# A nanobody against a Thermofilum SWIM-type domain-containing protein

The target, a SWIM-type domain-containing protein from Thermofilum: MRRRDPSRQEVRETLRQAEKLVKDSLETAKTDSLSEAIRQLYQVFPKEQWLERAVTRYLLATVEEQSRHTWLVKGVPELGDKKAYYLVTQVGDKYECSCYNAPFGWTRRKNICTHIAAVMLYKRRRYIDEYISDENNDY

The starting binder, a 117-residue nanobody: DVQLVESGGGVVQPGGSLRLSCVASGYTDDIIVRGWYRQAPGKEREKVAHIFSTGTVYYADSAKGRFTISRDESKNTVYLQMNSLRPEDTAAYYCRALQWYRDEHYWGQGTLVTVSS

Modelled complex:
Amino acid sequence: MRRRDPSRQEVRETLRQAEKLVKDSLETAKTDSLSEAIRQLYQVFPKEQWLERAVTRYLLATVEEQSRHTWLVKGVPELGDKKAYYLVTQVGDKYECSCYNAPFGWTRRKNICTHIAAVMLYKRRRYIDEYISDENNDY
Amino acid sequence: DVQLVESGGGVVQPGGSLRLSCVASGYTDDIIVRGWYRQAPGKEREKVAHIFSTGTVYYADSAKGRFTISRDESKNTVYLQMNSLRPEDTAAYYCRALQWYRDEHYWGQGTLVTVSS
């Protein structure tokens, strides 16, 4: 079942939550997987407002994994999106999004869209969770 | 590919100290966490500590207060300073790294720590 579109108020509230979460993650050494994923993404792309938008997309549950290397990202009109969904794909070490034909580098290209950033945040959090849980009972 | 090489193990008396080193080489881009694990004879491998690329650290209960994980980014090296060593710290110590973009975990060969009189 498709999740209903968030209201304008829900998006604004989530953006405020994202602003606080980004600030707290960057200013503290919290060890939870989401805070660490936010800090890691900032380390690569040190743009707070861009990161806040990516976190907003993540908190609104817009990212849906389709396969190991493909994700759908639900559009959010209040964040400037014109399409209902965006397709993000990973090809080798690079990510592509259906919103642009511009090349994206995962480490050296700084002009990536926040749809890709939301996918990166989703994936980093999952990998950090898996790494942390590995100490207990997983391969 | 990433290669991890541990060093610094040896034989020490109870109460002694050792500093383990783990040097990473090869394609080390996007290593997001490195950690130390240990395996004593007849026991399962367990995490001792890890450090994320951001500097955030974690310690298992058995290590907290006695061991310190740190890094030197210029040398691609992660350290484990082990103080107040006890016989139950006797184990093979392994370095582990996670490289995000390749979804790869790497292990070193291990370095042996023996704590005995």
């Amino acid at each position: 079942m498709r999740r209903r579109d968030p209201s304008r108020q829900e998006v604004r509230e989530t953006l405020r939550q994202a602003e606080k979460l980004v600030k707290d993650s960057l200013e503290t050494a919290k060890t939870d997987s989401l805070s660490e994923a936010i800090r890691q993404l900032y380390q690569v792309f040190p743009k707070e407002q861009w990161l806040e938008r990516a976190v907003t997309r993540y908190l609104l549950a817009t990212v849906e994994e389709q396969s190991r290397h493909t994700w759908l990202v639900k559009g959010v009109p209040e964040l400037g999106d014109k399409k209902a969904y965006y397709l993000v794909t990973q090809v080798g070490d690079k990510y592509e999004c259906s919103c642009y034909n511009a090349p994206f580098g995962w480490t050296r290209r700084k002009n990536i869209c926040t749809h890709i950033a939301a996918v990166m945040l989703y994936k980093r959090r999952r990998y950090i969770d898996e790494y942390i849980s590995d100490e207990n009972n997983d391969y | 590919d990433v290669q991890l090489v541990e060093s610094g193990g040896g034989v020490v008396q109870p109460g002694g100290s050792l500093r383990l080193s783990c040097v990473a080489s090869g394609y080390t881009d996007d290593i997001i966490v490195r950690g130390w694990y240990r395996q004593a004879p007849g026991k399962e491998r367990e995490k001792v500590a890890h450090i994320f690329s951001t500097g955030t650290v974690y310690y298992a209960d058995s290590a907290k207060g006695r061991f310190t994980i740190s890094r030197d980014e210029s040398k691609n090296t992660v350290y484990l300073q082990m103080n107040s060593l006890r016989p139950e710290d006797t184990a093979a110590y392994y370095c582990r790294a996670l490289q995000w973009y390749r979804d790869e975990h790497y292990w070193g060969q291990g370095t042996l720590v023996t704590v005995s009189s």

The site is largely helical. The binder's CDR2 lies against target E36, R39, Q40 and Q43, while CDR3 covers target K123, R124 and Y127. All three CDRs meet at target Y131.

Every structure and outcome here is a computed prediction, untested at the bench. Numbering is sequential along each chain, not by an antibody scheme. Each variant makes its substitutions in the incumbent, the best binder so far, and is compared with it.

## CDR1 and the tip of CDR3

What do V33I and W100I do together? In CDR1, V33 rests on target Y131, while W100 in CDR3 spreads over target Y95, M120, K123, R124 and Y127.

The result is a predicted gain, and both substitutions enter the incumbent. I33 additionally reaches target I128. I100 gives up Y95 and M120, keeps the other contacts and forms a backbone hydrogen bond to K123. A smaller hydrophobic side chain may let the loop settle closer, though the credit belongs to the pair.

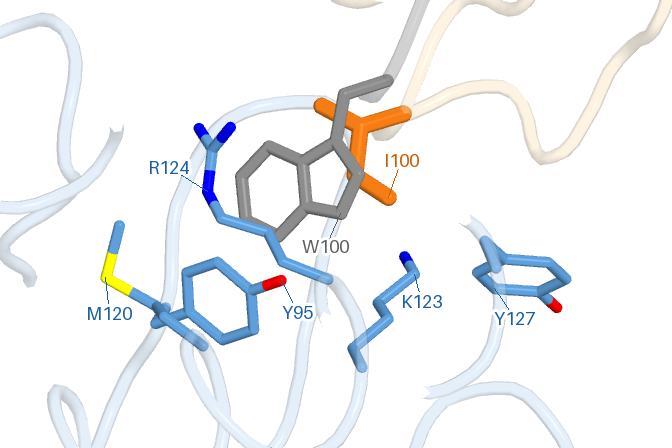
W100I beside target K123, R124 and Y127, with the old side chain gray, the new one orange and target residues blue. These views use one predicted model apiece and draw its polar contacts as dashes; the description keeps to bonds found in a majority of the models.

How about I100T with D103W? I100 lies against target K123, R124 and Y127, and D103 forms salt bridges with target R68 and K123.

The prediction is essentially unchanged, so the incumbent stays. T100 only grazes R124, but W103 covers the three residues that I100 did. The tryptophan's packing may offset the lost contacts and salt bridges.

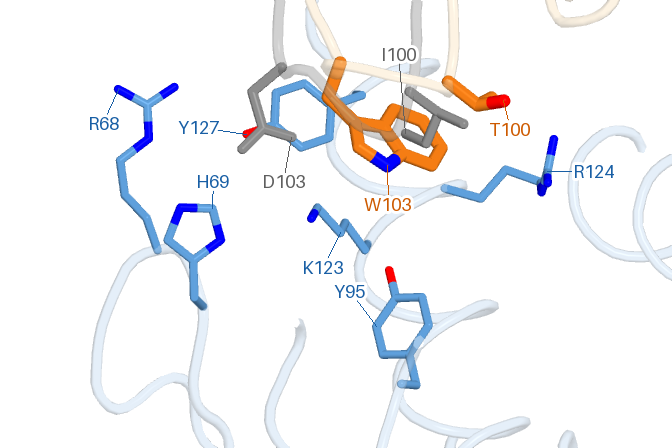
I100T and D103W with target R68, K123, R124 and Y127.

What if I33V accompanies I100Y? I33 touches target I128 and Y131, and I100 has its backbone bond to target K123.

This is a predicted loss. V33 no longer reaches I128, and Y100 packs where isoleucine did but without the backbone bond. Binder I32, K47 and Y101 also lose hydrogen bonds. The ring may hold CDR3 in a less favorable position, although its effect is not isolated.

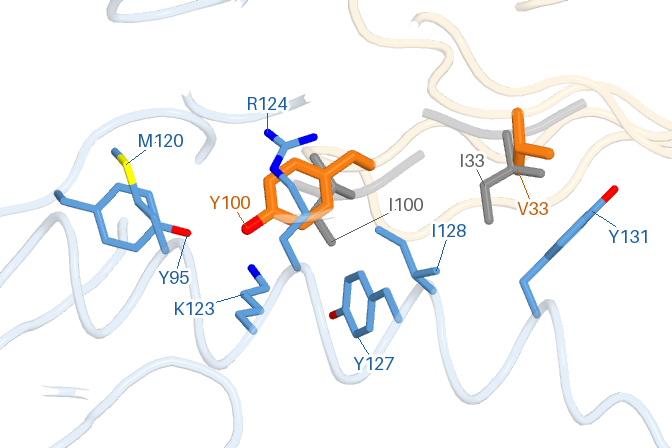
I33V and I100Y with target K123, Y127, I128 and Y131.

## Around target Q40

How does CDR2 take S53Q and T54I? S53 brushes target Q40 and Q43, while T54 hydrogen-bonds to target E36 and nestles against R39, Q40 and Q43.

A large predicted loss follows, with no reliable placement of the binder and so no contacts to interpret. Isoleucine lacks threonine's hydroxyl and glutamine needs more room than serine, so either could upset this polar patch.

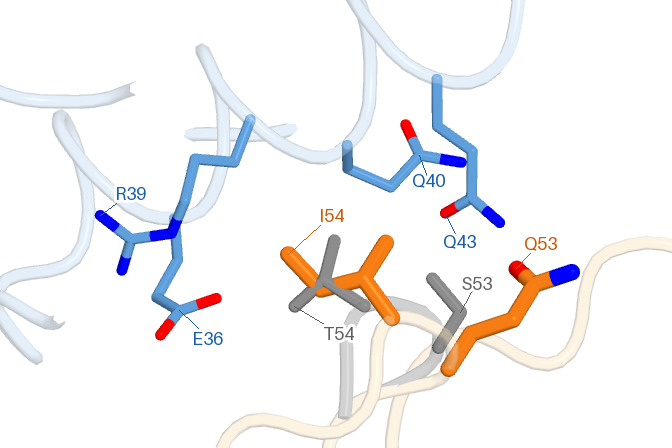
S53Q and T54I near target E36, R39, Q40 and Q43.

What comes of I32D with Y101G? I32 touches target Q40 and I128, and its backbone bonds to Q40. Y101 lies on target D93 and Y95, with a backbone bond to Q90.

The pair brings a predicted loss. D32 finds a salt bridge with target R124, and G101 makes backbone bonds to Q90 and K123. However, the binder shifts, and the backbone of its G35 lets go of target Y131. The new polar contacts apparently do not repay the packing surrendered.

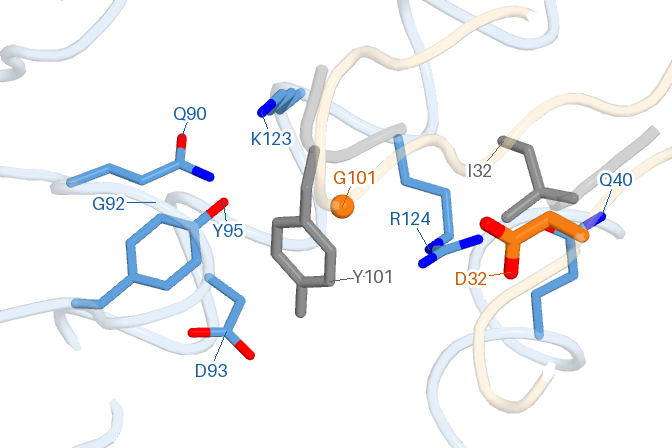
I32D and Y101G with target Q40, Q90, D93, Y95 and R124.

What does S53L do alone, given that serine makes only glancing contact with target Q40 and Q43?

It produces a predicted loss. L53 packs against Q40, but binder T56 loses its hydrogen bond to target E36, and binder D103 its salt bridge to target R68. Hydrophobic bulk among polar side chains probably nudges the binder out of its best fit.

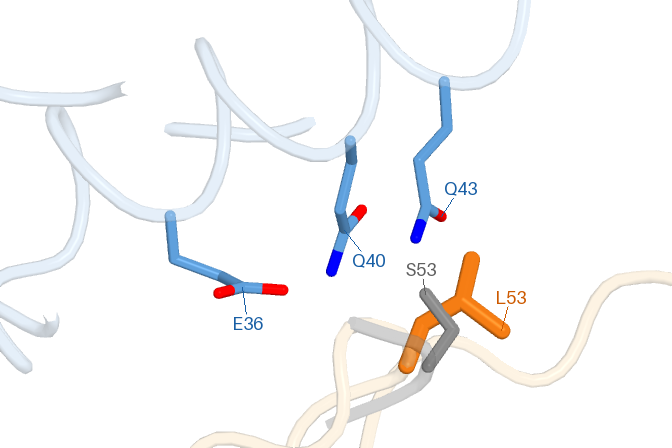
S53L beside target E36, Q40 and Q43.

What happens with I32Y and I33Y? Between them, these CDR1 isoleucines touch target Q40, I128 and Y131.

The predicted loss is large, and the binder has no dependable docked position. Two adjacent aromatic rings may be too much for the space against the target's helices, though either alone could be responsible.

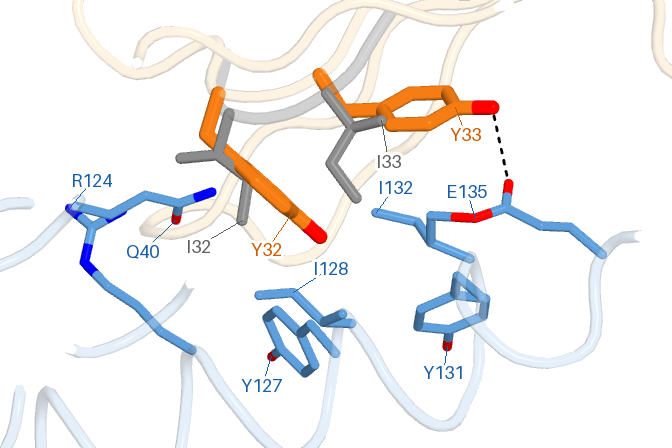
I32Y and I33Y near target Q40, I128 and Y131.

And S53I with Y101P? S53 sits lightly by target Q40 and Q43, while Y101 contacts target Q90, D93 and Y95.

The outcome is a predicted loss. I53 presses on Q40, and binder I32 loses its hold on that residue. P101 makes a backbone bond to target Y127 in place of tyrosine's contacts, while binder I100 stops packing on target K123. Crowding at 53 would agree with the leucine result, but proline's rigid backbone may also contribute.

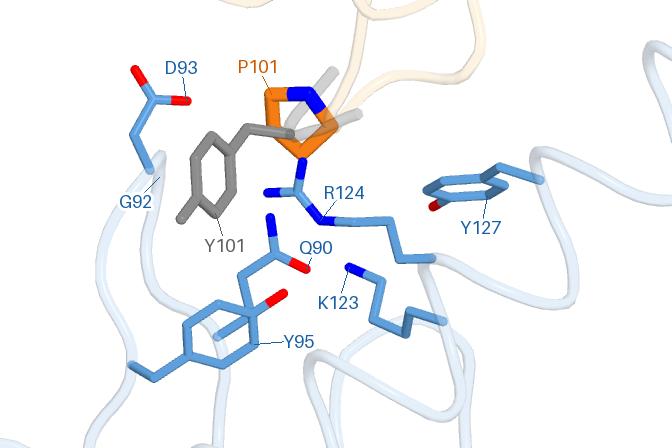
Y101P with target Q90, D93, Y95, K123 and Y127.

## Target Y131 and the surrounding loops

What is the effect of H50F, where the CDR2 histidine packs against target Y131?

This single substitution gives a large predicted gain and joins the incumbent. F50 contacts both Y131 and target I132. In the binder's framework, Y37 now packs on Y131 and bonds to its backbone, and R45 forms a salt bridge with target D134. Binder I33 and F52 lose touch with target I128. A nonpolar ring probably suits the tyrosine and isoleucine better than polar histidine does, seating the framework against the end of the helix.

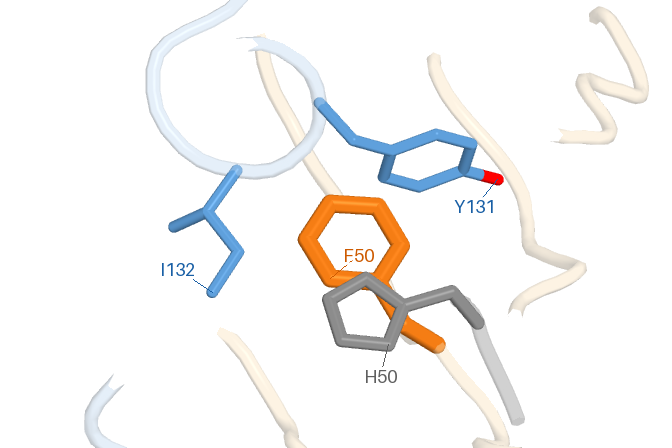
H50F beside target Y131 and I132.

How do D30G and D103S fare? In CDR1, D30 sits near the like charge of target D93. D103 has salt bridges to target R68 and K123, a hydrogen bond to H69 and packing against Y127.

They yield a predicted gain, and both are carried forward. G30 has no persistent target contact, while S103 hydrogen-bonds to K123 and stays against Y127. Relief of repulsion at 30 is a plausible cause, but neither substitution is tested alone. The salt bridges at 103 appear dispensable here.

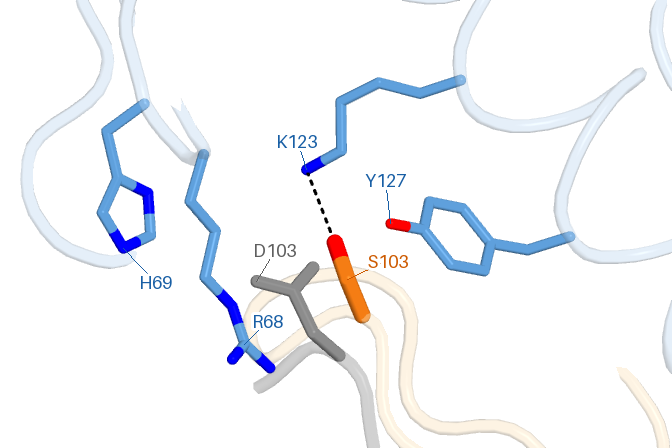
D103S with target R68, H69, K123 and Y127.

What about Y27R with A97F? Y27 in CDR1 just skims target D93, and A97 in CDR3 does the same to target Y131.

There is no appreciable predicted change, and neither is kept. R27 finds no stable partner, F97 still scarcely meets Y131, and binder H105 loses its hydrogen bond to target E130. Both positions seem too peripheral for added charge or bulk to help.

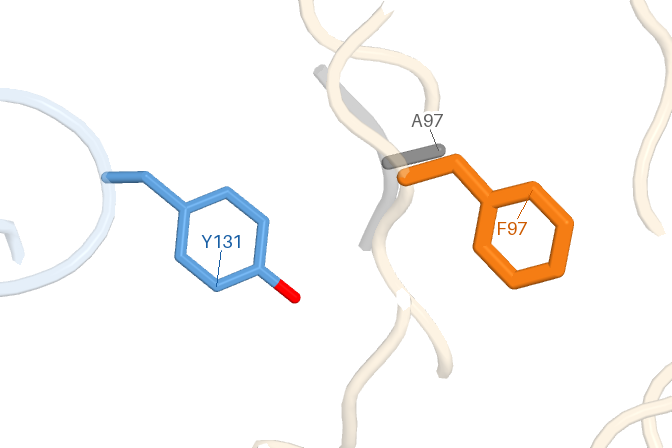
A97F beside target Y131.

Where do S53T and L98E lead? S53 now hydrogen-bonds to target Q40, and L98 in CDR3 lies across target Y127, I128 and Y131.

They lead to a large predicted loss. T53 bonds to target Q43 instead, while E98 bonds to Y127 and touches Y131 but leaves I128. The binder moves, breaking the backbone bonds of its I32 and G35. Placing a charge on this hydrophobic face is a likely cause, though threonine may share the blame.

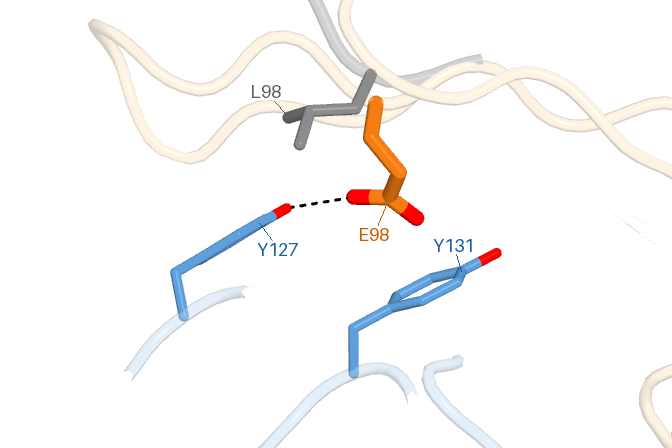
L98E with target Y127 and Y131, the old binder laid onto the new pose.

What follows from G35D with H105F? G35 in CDR1 bonds to target Y131 through its backbone. H105 in CDR3 hydrogen-bonds to target E130 and packs against E130 and Y131.

Together they cause a large predicted loss. D35 contacts and bonds to Y131, but the binder is displaced and its Y37 loses the bond to that residue's backbone. F105 makes only faint contact with target Y127 and Y131. Aspartate may fill space that glycine leaves for the tyrosine, and phenylalanine cannot replace histidine's hydrogen bond.

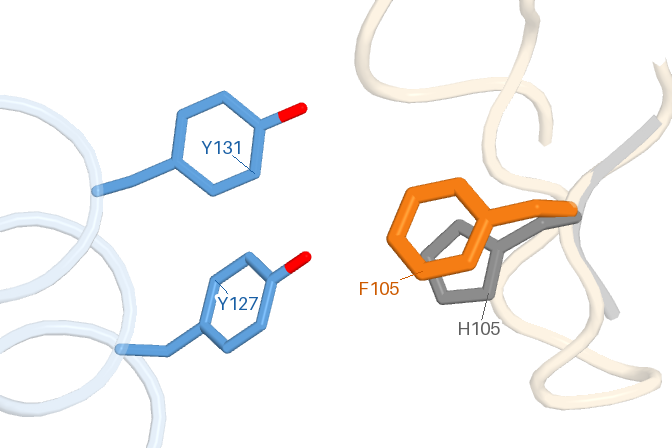
H105F with target Y127 and Y131, the old binder laid onto the new pose.

## The rim and CDR1

How do T56S and S103E compare? T56 in CDR2 touches target A29 and bonds to R39, while S103 bonds to target K123 and rests on Y127.

The prediction is about level, leaving the incumbent in place. S56 bonds to target E36 and R39. E103 forms salt bridges with target R68 and K123 and a hydrogen bond to H69. These extra polar contacts bring no net benefit, perhaps because water competes for them.

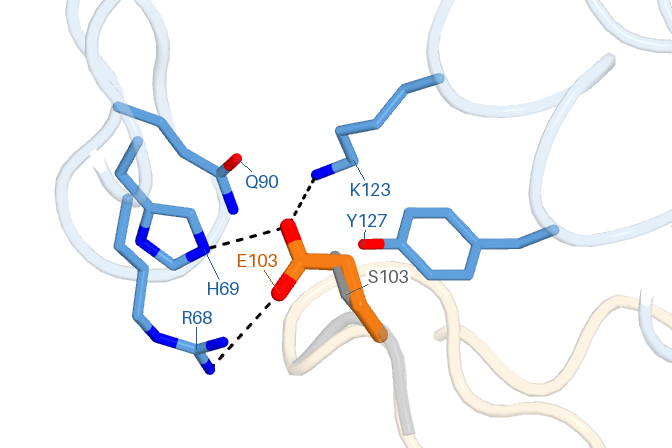
S103E with target R68, H69, K123 and Y127.

What do Y27F and I33V do? Y27 is marginally in contact with target D93, and I33 now packs only against target Y131.

They make no real predicted difference and are not adopted. F27 has no lasting contact, and V33 keeps Y131. With target I128 already out of reach, isoleucine's extra carbon appears to matter little.

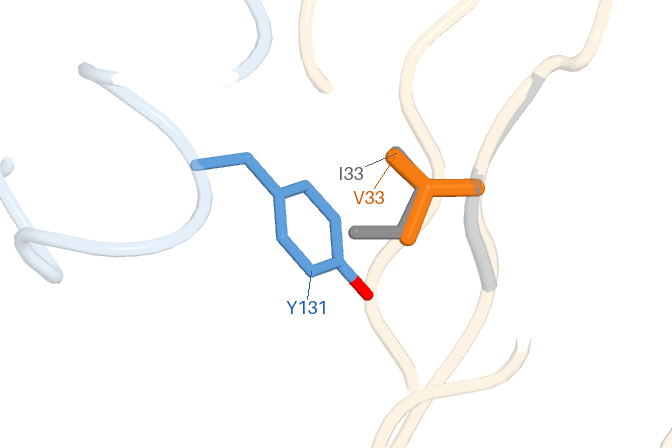
I33V beside target Y131.

## What this target wants

The best design carries D30G, V33I, H50F, W100I and D103S. It shows a large predicted gain over the start, with a confidently modelled interface.

Its sequence: DVQLVESGGGVVQPGGSLRLSCVASGYTDGIIIRGWYRQAPGKEREKVAFIFSTGTVYYADSAKGRFTISRDESKNTVYLQMNSLRPEDTAAYYCRALQIYRSEHYWGQGTLVTVSS

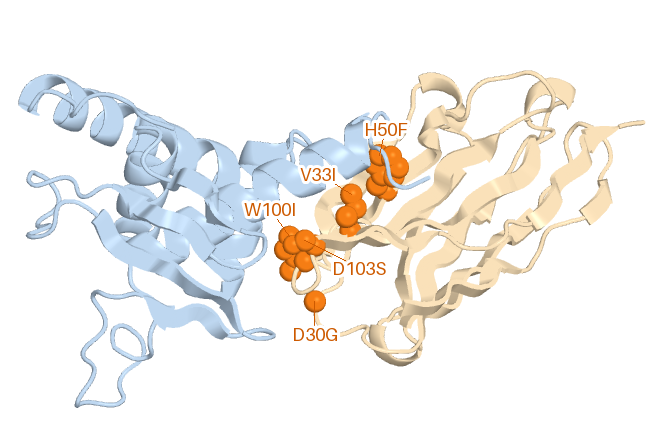
The final complex, with the target pale blue, the binder pale orange and side chains that differ from the start as orange spheres.

The predictions favor a snug, mostly nonpolar surround for target Y127, I128, Y131 and I132. The clearest evidence is for phenylalanine at binder position 50. Paired substitutions also point to isoleucine at 32, isoleucine or valine at 33, glycine at 35, leucine at 98 and a medium-sized aliphatic side chain at 100. Binder Y37, R45, R96 and H105 add polar contacts to target E130, Y131 and D134.

Against target E36, R39, Q40 and Q43, the predictions favor small hydroxyl side chains: serine at binder 53, threonine at 54 and either at 56. Position 103 tolerates several chemistries, and removing the acid at 30 may help.

They disfavor bulk at binder 53 and, less certainly, aromatic rings at 32 and 33, acids at 32, 35 or 98, and glycine or proline in place of Y101. Added salt bridges alone are a poor guide, and keeping the fit around target Y131 appears to matter more.